# A nanobody against an Agrobacterium thioredoxin family protein

The target is a thioredoxin family protein from Agrobacterium, or possibly one domain of it. The site spans several loops and neighboring helices, and mixes aromatic residues and prolines with polar and charged groups.

Target sequence: MEGRRFAAWQSRFAIVDIAAEWCPFCKVIDDKILADPVIKKFLQKIALIKVDVTAMDASNLALLQHLKADGPPTVFVIDTATGHEVYGTRSVGNFDVPHLAGRLRALAA

Starting nanobody (VHH): QVQLQESGGGLVQAGGSLRLSCAVSGIIFSIYVLYWYRQAPGKQRELVAIILEDGTTKYADSAKGRFTISRDNTKNTVYLQMDNLKPEDTAVYYCNASSEAARYWGQGTQVTVSS

Folding the sequences together gives this model.
Amino acid sequence: MEGRRFAAWQSRFAIVDIAAEWCPFCKVIDDKILADPVIKKFLQKIALIKVDVTAMDASNLALLQHLKADGPPTVFVIDTATGHEVYGTRSVGNFDVPHLAGRLRALAA
Amino acid sequence: QVQLQESGGGLVQAGGSLRLSCAVSGIIFSIYVLYWYRQAPGKQRELVAIILEDGTTKYADSAKGRFTISRDNTKNTVYLQMDNLKPEDTAVYYCNASSEAARYWGQGTQVTVSS
Repeated sequence: MEGRRFAAWQSRFAIVDIAAEWCPFCKVIDDKILADPVIKKFLQKIALIKVDVTAMDASNLALLQHLKADGPPTVFVIDTATGHEVYGTRSVGNFDVPHLAGRLRALAA
Repeated sequence: QVQLQESGGGLVQAGGSLRLSCAVSGIIFSIYVLYWYRQAPGKQRELVAIILEDGTTKYADSAKGRFTISRDNTKNTVYLQMDNLKPEDTAVYYCNASSEAARYWGQGTQVTVSS
């Protein structure tokens, strides 16, 4: 995974956010959900990795296949120690601040 | 009940054309983003084309210049016109309808391109 160099150096967990500029649902995630003060507080300790697939070239489509994502928007959490997706954290289509906060709170326990 | 029903697949010789259709019921079609995906045997599904609710289209590089996605909101149908077909286009083609709240998949239609 080539997004931002992960806080495997600083953080146990990272949020992966697969997005594109043409994706209208992605703006909701960026502007309302990830910008929410509750979520921003978690992001002080949990890295955010944005995967930009705006270009629909072979490289980005192969990356989507590697991440097992059908396309944007897709959000999930990885355990930076193992590089594996944390079970139950992938969101496609049903996603708001309470749901994300609950998942992040469970990881902090 | 939400239903997505693909049709128009079949066997075609290389260089030929097919038009796929996906008839959608049980949603407010006009607010959904429509997708075509394909899946060759033993491979993961691959995104082929997208048409947004406002009619904006995007294509995978493998499809550009050969495939055209379109939608008819009065018939609740999304189409994929496939021209100059090649053996590597052989796959099951799936339509997908997505909104902020939900995603729905069709059952797929087989496209086989003989050399």

Residues are numbered sequentially along each chain, without an antibody numbering scheme, and every substitution is in the binder. All structures and changes in binding come from computation, and none has been checked by experiment. Each design is built on the running best and compared with it.

## CDR2 and CDR3

How does the starting nanobody respond to L52I + E100D?

Prediction: The pair is computed to be unfavorable. Originally, L52 in CDR2 rests on target W22 and E100 in CDR3 on target F25. Branching the first side chain nearer the backbone and shortening the second could disturb either contact, but the variant cannot be placed reliably, so the cause stays open.

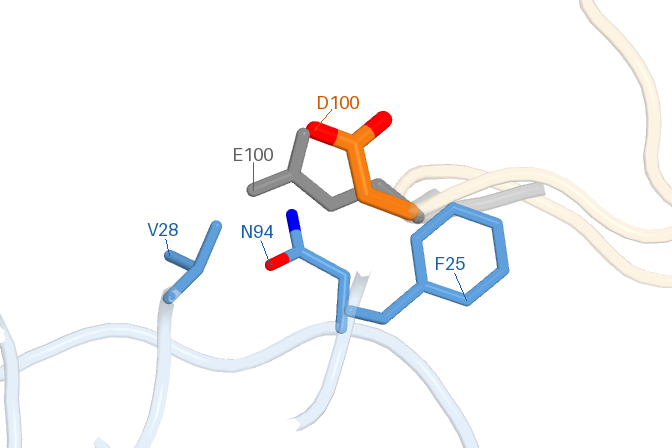
E100D near target F25, V28 and N94, with the old side chain in gray, the new one in orange and target residues in blue. The close-ups each come from a single predicted structure, whose polar contacts are dashed; the text goes by what most predictions agree on, which may be fewer bonds.

What does I50V do in CDR2?

Prediction: Modelled binding is about the same, and I50 stays. Isoleucine reaches target W22 and M56, while the shorter valine reaches only W22. A new backbone hydrogen bond between binder E100 and target N94 may offset the missing contact.

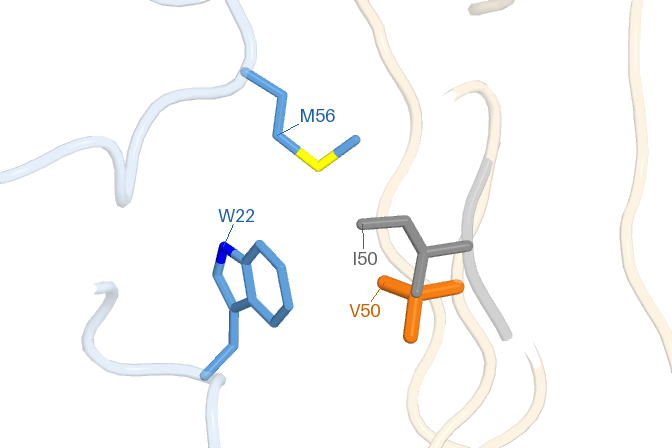
I50V beside target W22 and M56.

What follows from E100D + A101V in CDR3?

Prediction: The modelled interaction gets weaker. Before the change, E100 lies against target F25 and A101 only grazes target G93 and N94. Valine might crowd that loop, but with no dependable pose the two substitutions cannot be judged separately.

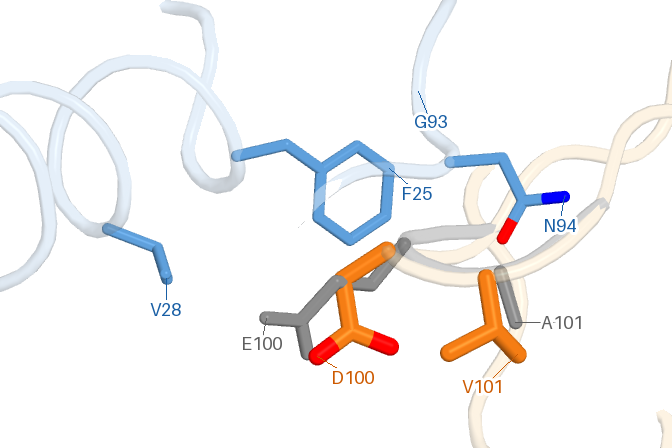
E100D + A101V with target F25, V28, G93 and N94.

How does S99L + R103K, also in CDR3, compare?

Prediction: This is a predicted loss, so the starting sequence remains the running best. S99 merely brushes target F25, and R103 leans on target V92. Leucine adds hydrophobic bulk and lysine keeps the positive charge, but the resulting pose is too uncertain to show what either does.

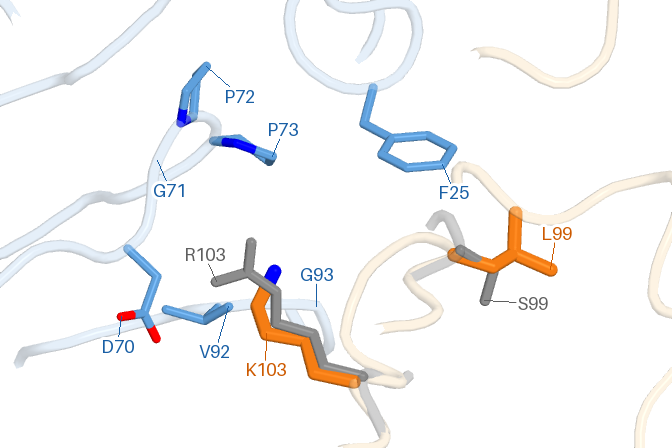
S99L + R103K laid onto the earlier design's pose, with target F25, D70 to P73, V92 and G93.

What happens with R103Y?

Prediction: A large predicted gain makes this the running best. Where arginine touches target V92, tyrosine packs against target P73 and G93. A flat ring plausibly suits a proline and the exposed backbone of a glycine better than a flexible, charged chain does.

The rest of the interface adjusts too. Binder Y35 meets target W22, and framework Q44 gains a contact with target A69 and a backbone hydrogen bond to target Q65. Binder E100 leaves target F25, and binder W105 leaves target D70.

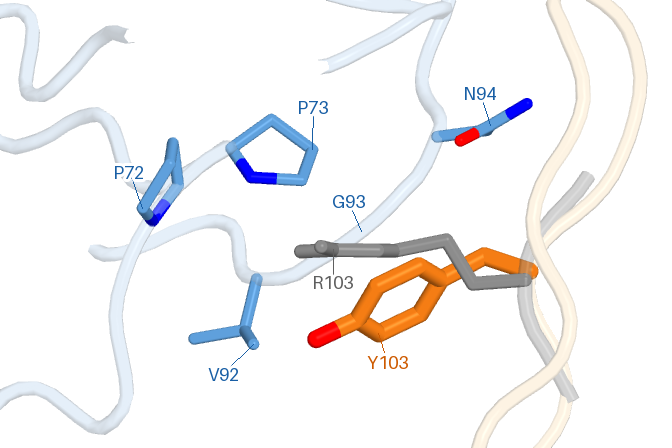
R103Y with target P72, P73 and V92 to N94, the old binder laid onto the new pose.

## CDR1, CDR3 and their neighbors

What is the effect of Y35G + S98P?

Prediction: The modelled interaction becomes much weaker. In the running best, Y35 in CDR1 sits against target W22 and S98 in CDR3 against target P24. Glycine removes an aromatic ring and proline constrains the backbone. Either could be costly, and no trustworthy pose emerges to tell them apart.

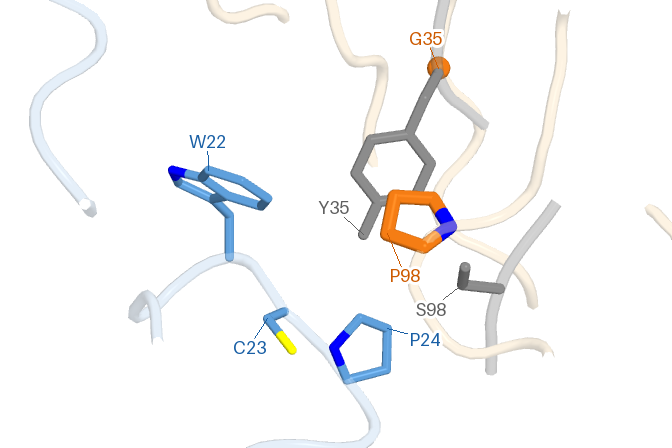
Y35G + S98P laid onto the earlier design's pose, beside target W22, C23 and P24.

How does I28T + S98Q fare?

Prediction: The pair is computed to be favorable, and both substitutions are carried forward. Position 28 in CDR1 makes no lasting target contact as either residue. Q98 packs on target P24 as serine does, and binder Y103 now also reaches target V92. The longer glutamine may help seat CDR3, though its contribution is not isolated from that of I28T.

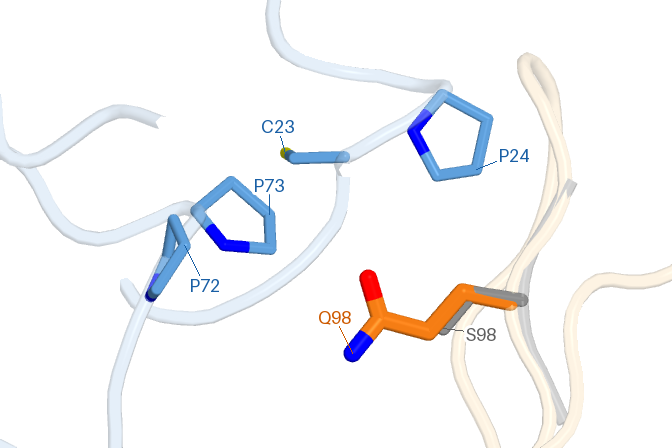
S98Q with target C23, P24, P72 and P73.

What does Y59N + Y103L bring?

Prediction: It brings a large predicted loss. Position 59 in CDR2 only skims target M56, before and after. Y103 covers target P73, V92 and G93, whereas leucine just grazes V92. Binder Y35 and E100 lose their hydrogen bonds to target W22 and N94, and binder R45 stops packing on target D70, although binder Y37 gains a bond to the D70 backbone. Losing the ring at 103 is the likelier cause, suggesting that hydrophobicity alone is not enough there, but Y59N may contribute.

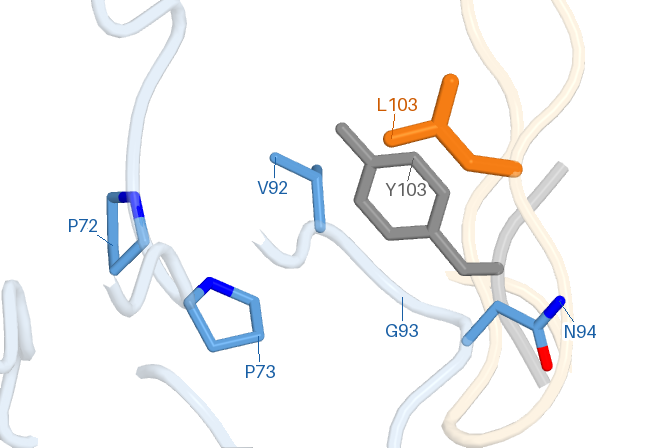
Y103L with target P72, P73 and V92 to N94.

What does E100D do by itself?

Prediction: Computed binding is essentially unchanged, and E100 is kept. Glutamate here packs on target P24 and V28 and has a backbone hydrogen bond to target N94. Aspartate keeps the charge but only brushes these residues and target F25. Those contacts therefore seem to matter little in this background.

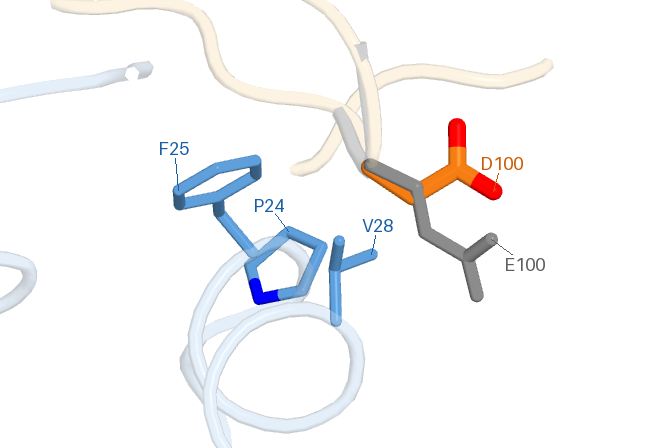
E100D near target P24, F25 and V28.

How does the interface take K58R + Y103R?

Prediction: The combination is computed to be strongly unfavorable. In CDR2, R58 keeps lysine's contact with target W22 and adds target M56. R103, however, gives up target P73, V92 and G93 for glancing contacts with D70 to P72. Binder Y35 comes away from target W22, and binder R45 no longer packs on target D70. Binder V33, Q98 and E100 gain contacts with target F25, which apparently cannot compensate. Y103R is the probable cause, since the opposite substitution alone gives a large predicted gain.

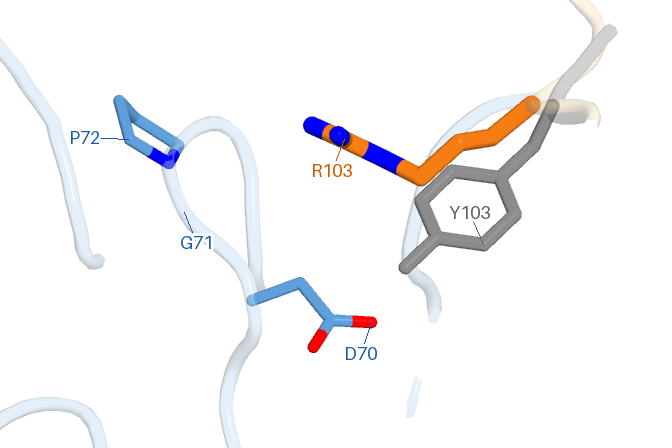
Y103R with target D70, G71 and P72, the old binder laid onto the new pose.

## Opposite target W22 and P73

What is the outcome of Y35W?

Prediction: Modelled binding weakens sharply. Tyrosine packs on target W22 and hydrogen bonds to its backbone, while tryptophan keeps only the packing. The larger double ring may fit this space poorly, but the contacts alone do not establish why the predicted loss is so large.

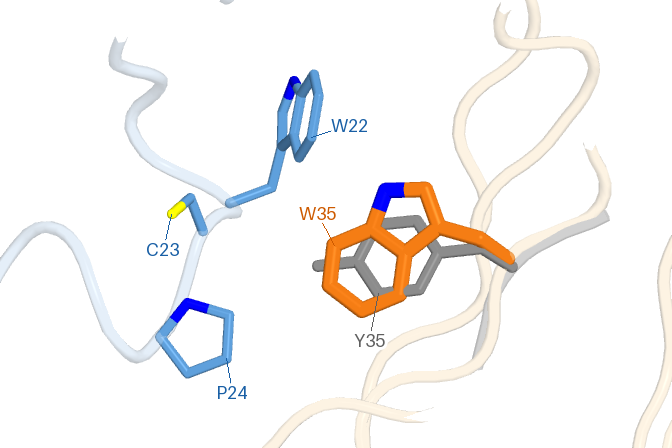
Y35W beside target W22, C23 and P24.

Where does E100G + Y103R lead?

Prediction: A large predicted loss results. G100 barely reaches target F25 and lacks glutamate's contacts with target P24, V28 and N94. R103 trades the ring's packing for a hydrogen bond to the backbone of target P72. Binder Y35 also loses its bond to target W22, and binder Q98 leaves target P24. A polar link seems a poor replacement for the ring, though the flexible glycine may add to the cost.

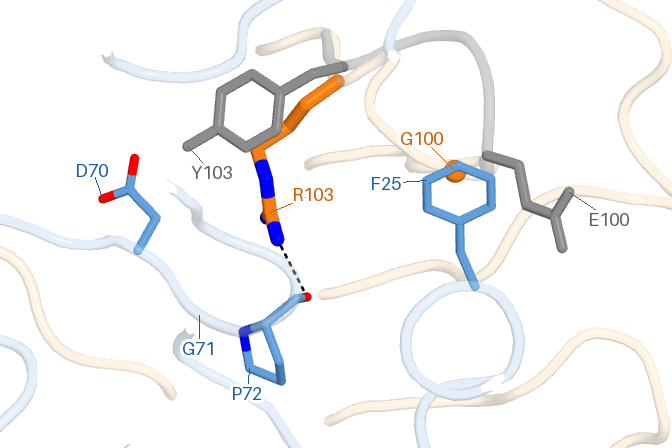
E100G + Y103R with target F25 and D70 to P72, the old binder laid onto the new pose.

What comes of Y35F + I50L?

Prediction: The modelled interaction gets stronger, and this design becomes the running best. F35 still packs on target W22 but has no hydroxyl to bond with its backbone. L50 touches target W22 and M56, just as isoleucine does. With no new contacts, a snugger hydrophobic fit is only a guess, and neither substitution can take sole credit. The hydrogen bond at 35 appears dispensable, which points to size as the trouble with tryptophan.

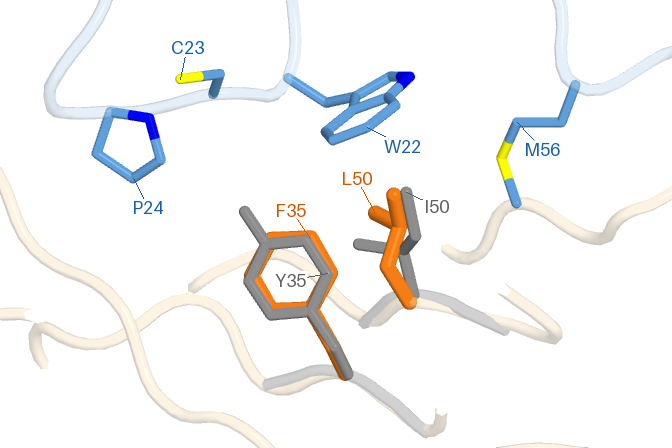
Y35F + I50L with target W22, C23, P24 and M56.

How does F35G + Y103R perform?

Prediction: It is computed to be highly unfavorable. G35 loses the ring's contact with target W22. R103 forms a salt bridge with target D70 and a hydrogen bond to the backbone of target P73, in place of packing on P73, V92 and G93. Binder Q44, E46 and L50 also lose links to target D70, L61 and M56, respectively. The new polar bonds apparently cannot make up for removing both rings.

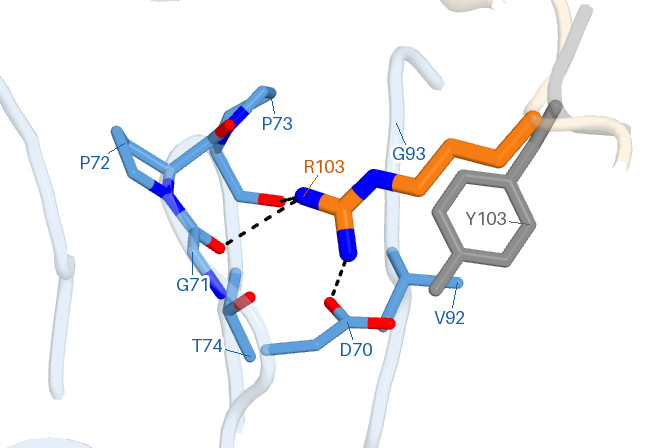
Y103R with target D70 to T74, V92 and G93, the old binder laid onto the new pose.

What does F35R change?

Prediction: The modelled interaction is far weaker. Arginine abandons target W22 and hydrogen bonds to the backbone of target P72. Binder Y37, K58 and E100 gain contacts with target D70, M56 and F25, respectively, but binder Q44 loses its backbone bond to target Q65 and its packing on K68 and A69. A long, charged side chain here seems to displace the binder as well as sacrifice aromatic packing.

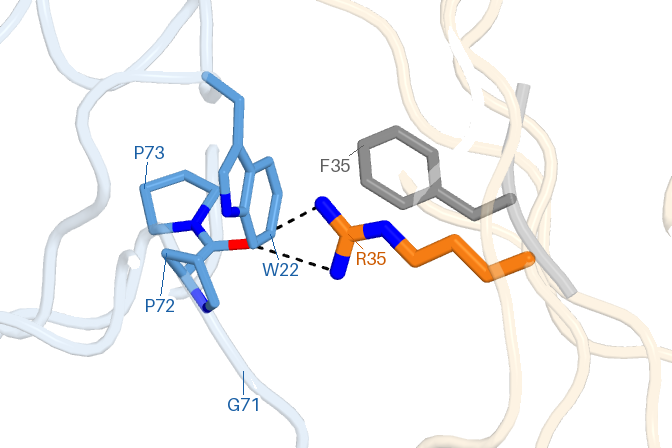
F35R with target W22, G71, P72 and P73.

What is the result of Y103W?

Prediction: This is a predicted loss, so Y103 stays. Tryptophan keeps the contacts with target P73, V92 and G93 and adds P72. However, binder E100 loses its backbone hydrogen bond to target N94, and binder W105 leaves target D70. The larger ring may cover more surface at the price of nudging its neighbors out of place.

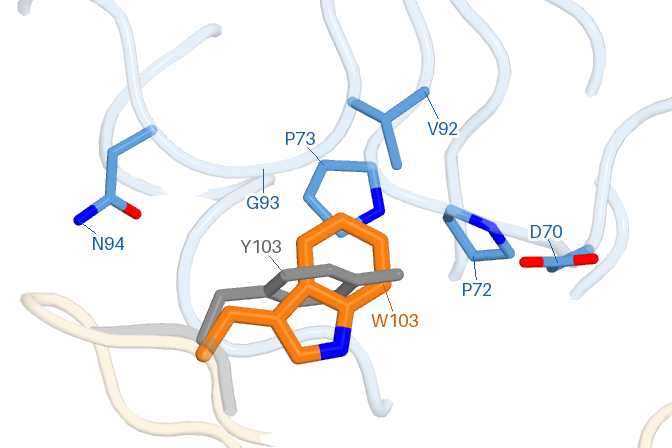
Y103W with target D70, P72, P73 and V92 to N94.

## The whole interface

The best design overall carries I28T + Y35F + I50L + S98Q + R103Y. It has a confidently modelled interface and a large predicted gain over the start.

Final sequence: QVQLQESGGGLVQAGGSLRLSCAVSGITFSIYVLFWYRQAPGKQRELVALILEDGTTKYADSAKGRFTISRDNTKNTVYLQMDNLKPEDTAVYYCNAQSEAAYYWGQGTQVTVSS

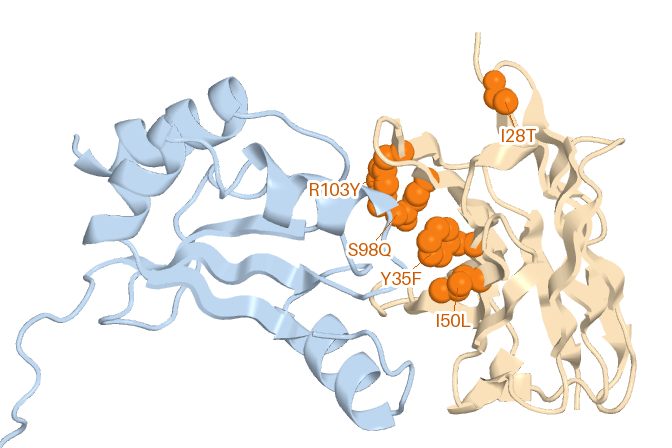
The final complex, with the target in pale blue, the binder in pale orange and side chains that differ from the start as orange spheres.

The predictions favor a single aromatic ring at each of two binder positions. At 103, tyrosine lies across target P73, V92 and G93, and gives the clearest computed gain from one substitution. At 35, phenylalanine or tyrosine meets target W22. Around that tryptophan and target M56, the models favor aliphatic side chains such as binder L47 and L50. Q98 against target P24 is supported only as part of a pair, while position 100 accepts either acidic residue in the presence of Y103.

The binder's framework also contributes in the model, although it is not varied here. Y37, Q44, R45 and W105 surround target D70, with R45 supplying a salt bridge, and D61 pairs its backbone with that of target M56.

The predictions argue against tryptophan or arginine at either aromatic position and, on the evidence of paired substitutions, against glycine at 35 or leucine at 103. Extra contacts and new polar bonds do not improve modelled binding when they come at the expense of a well-fitted ring.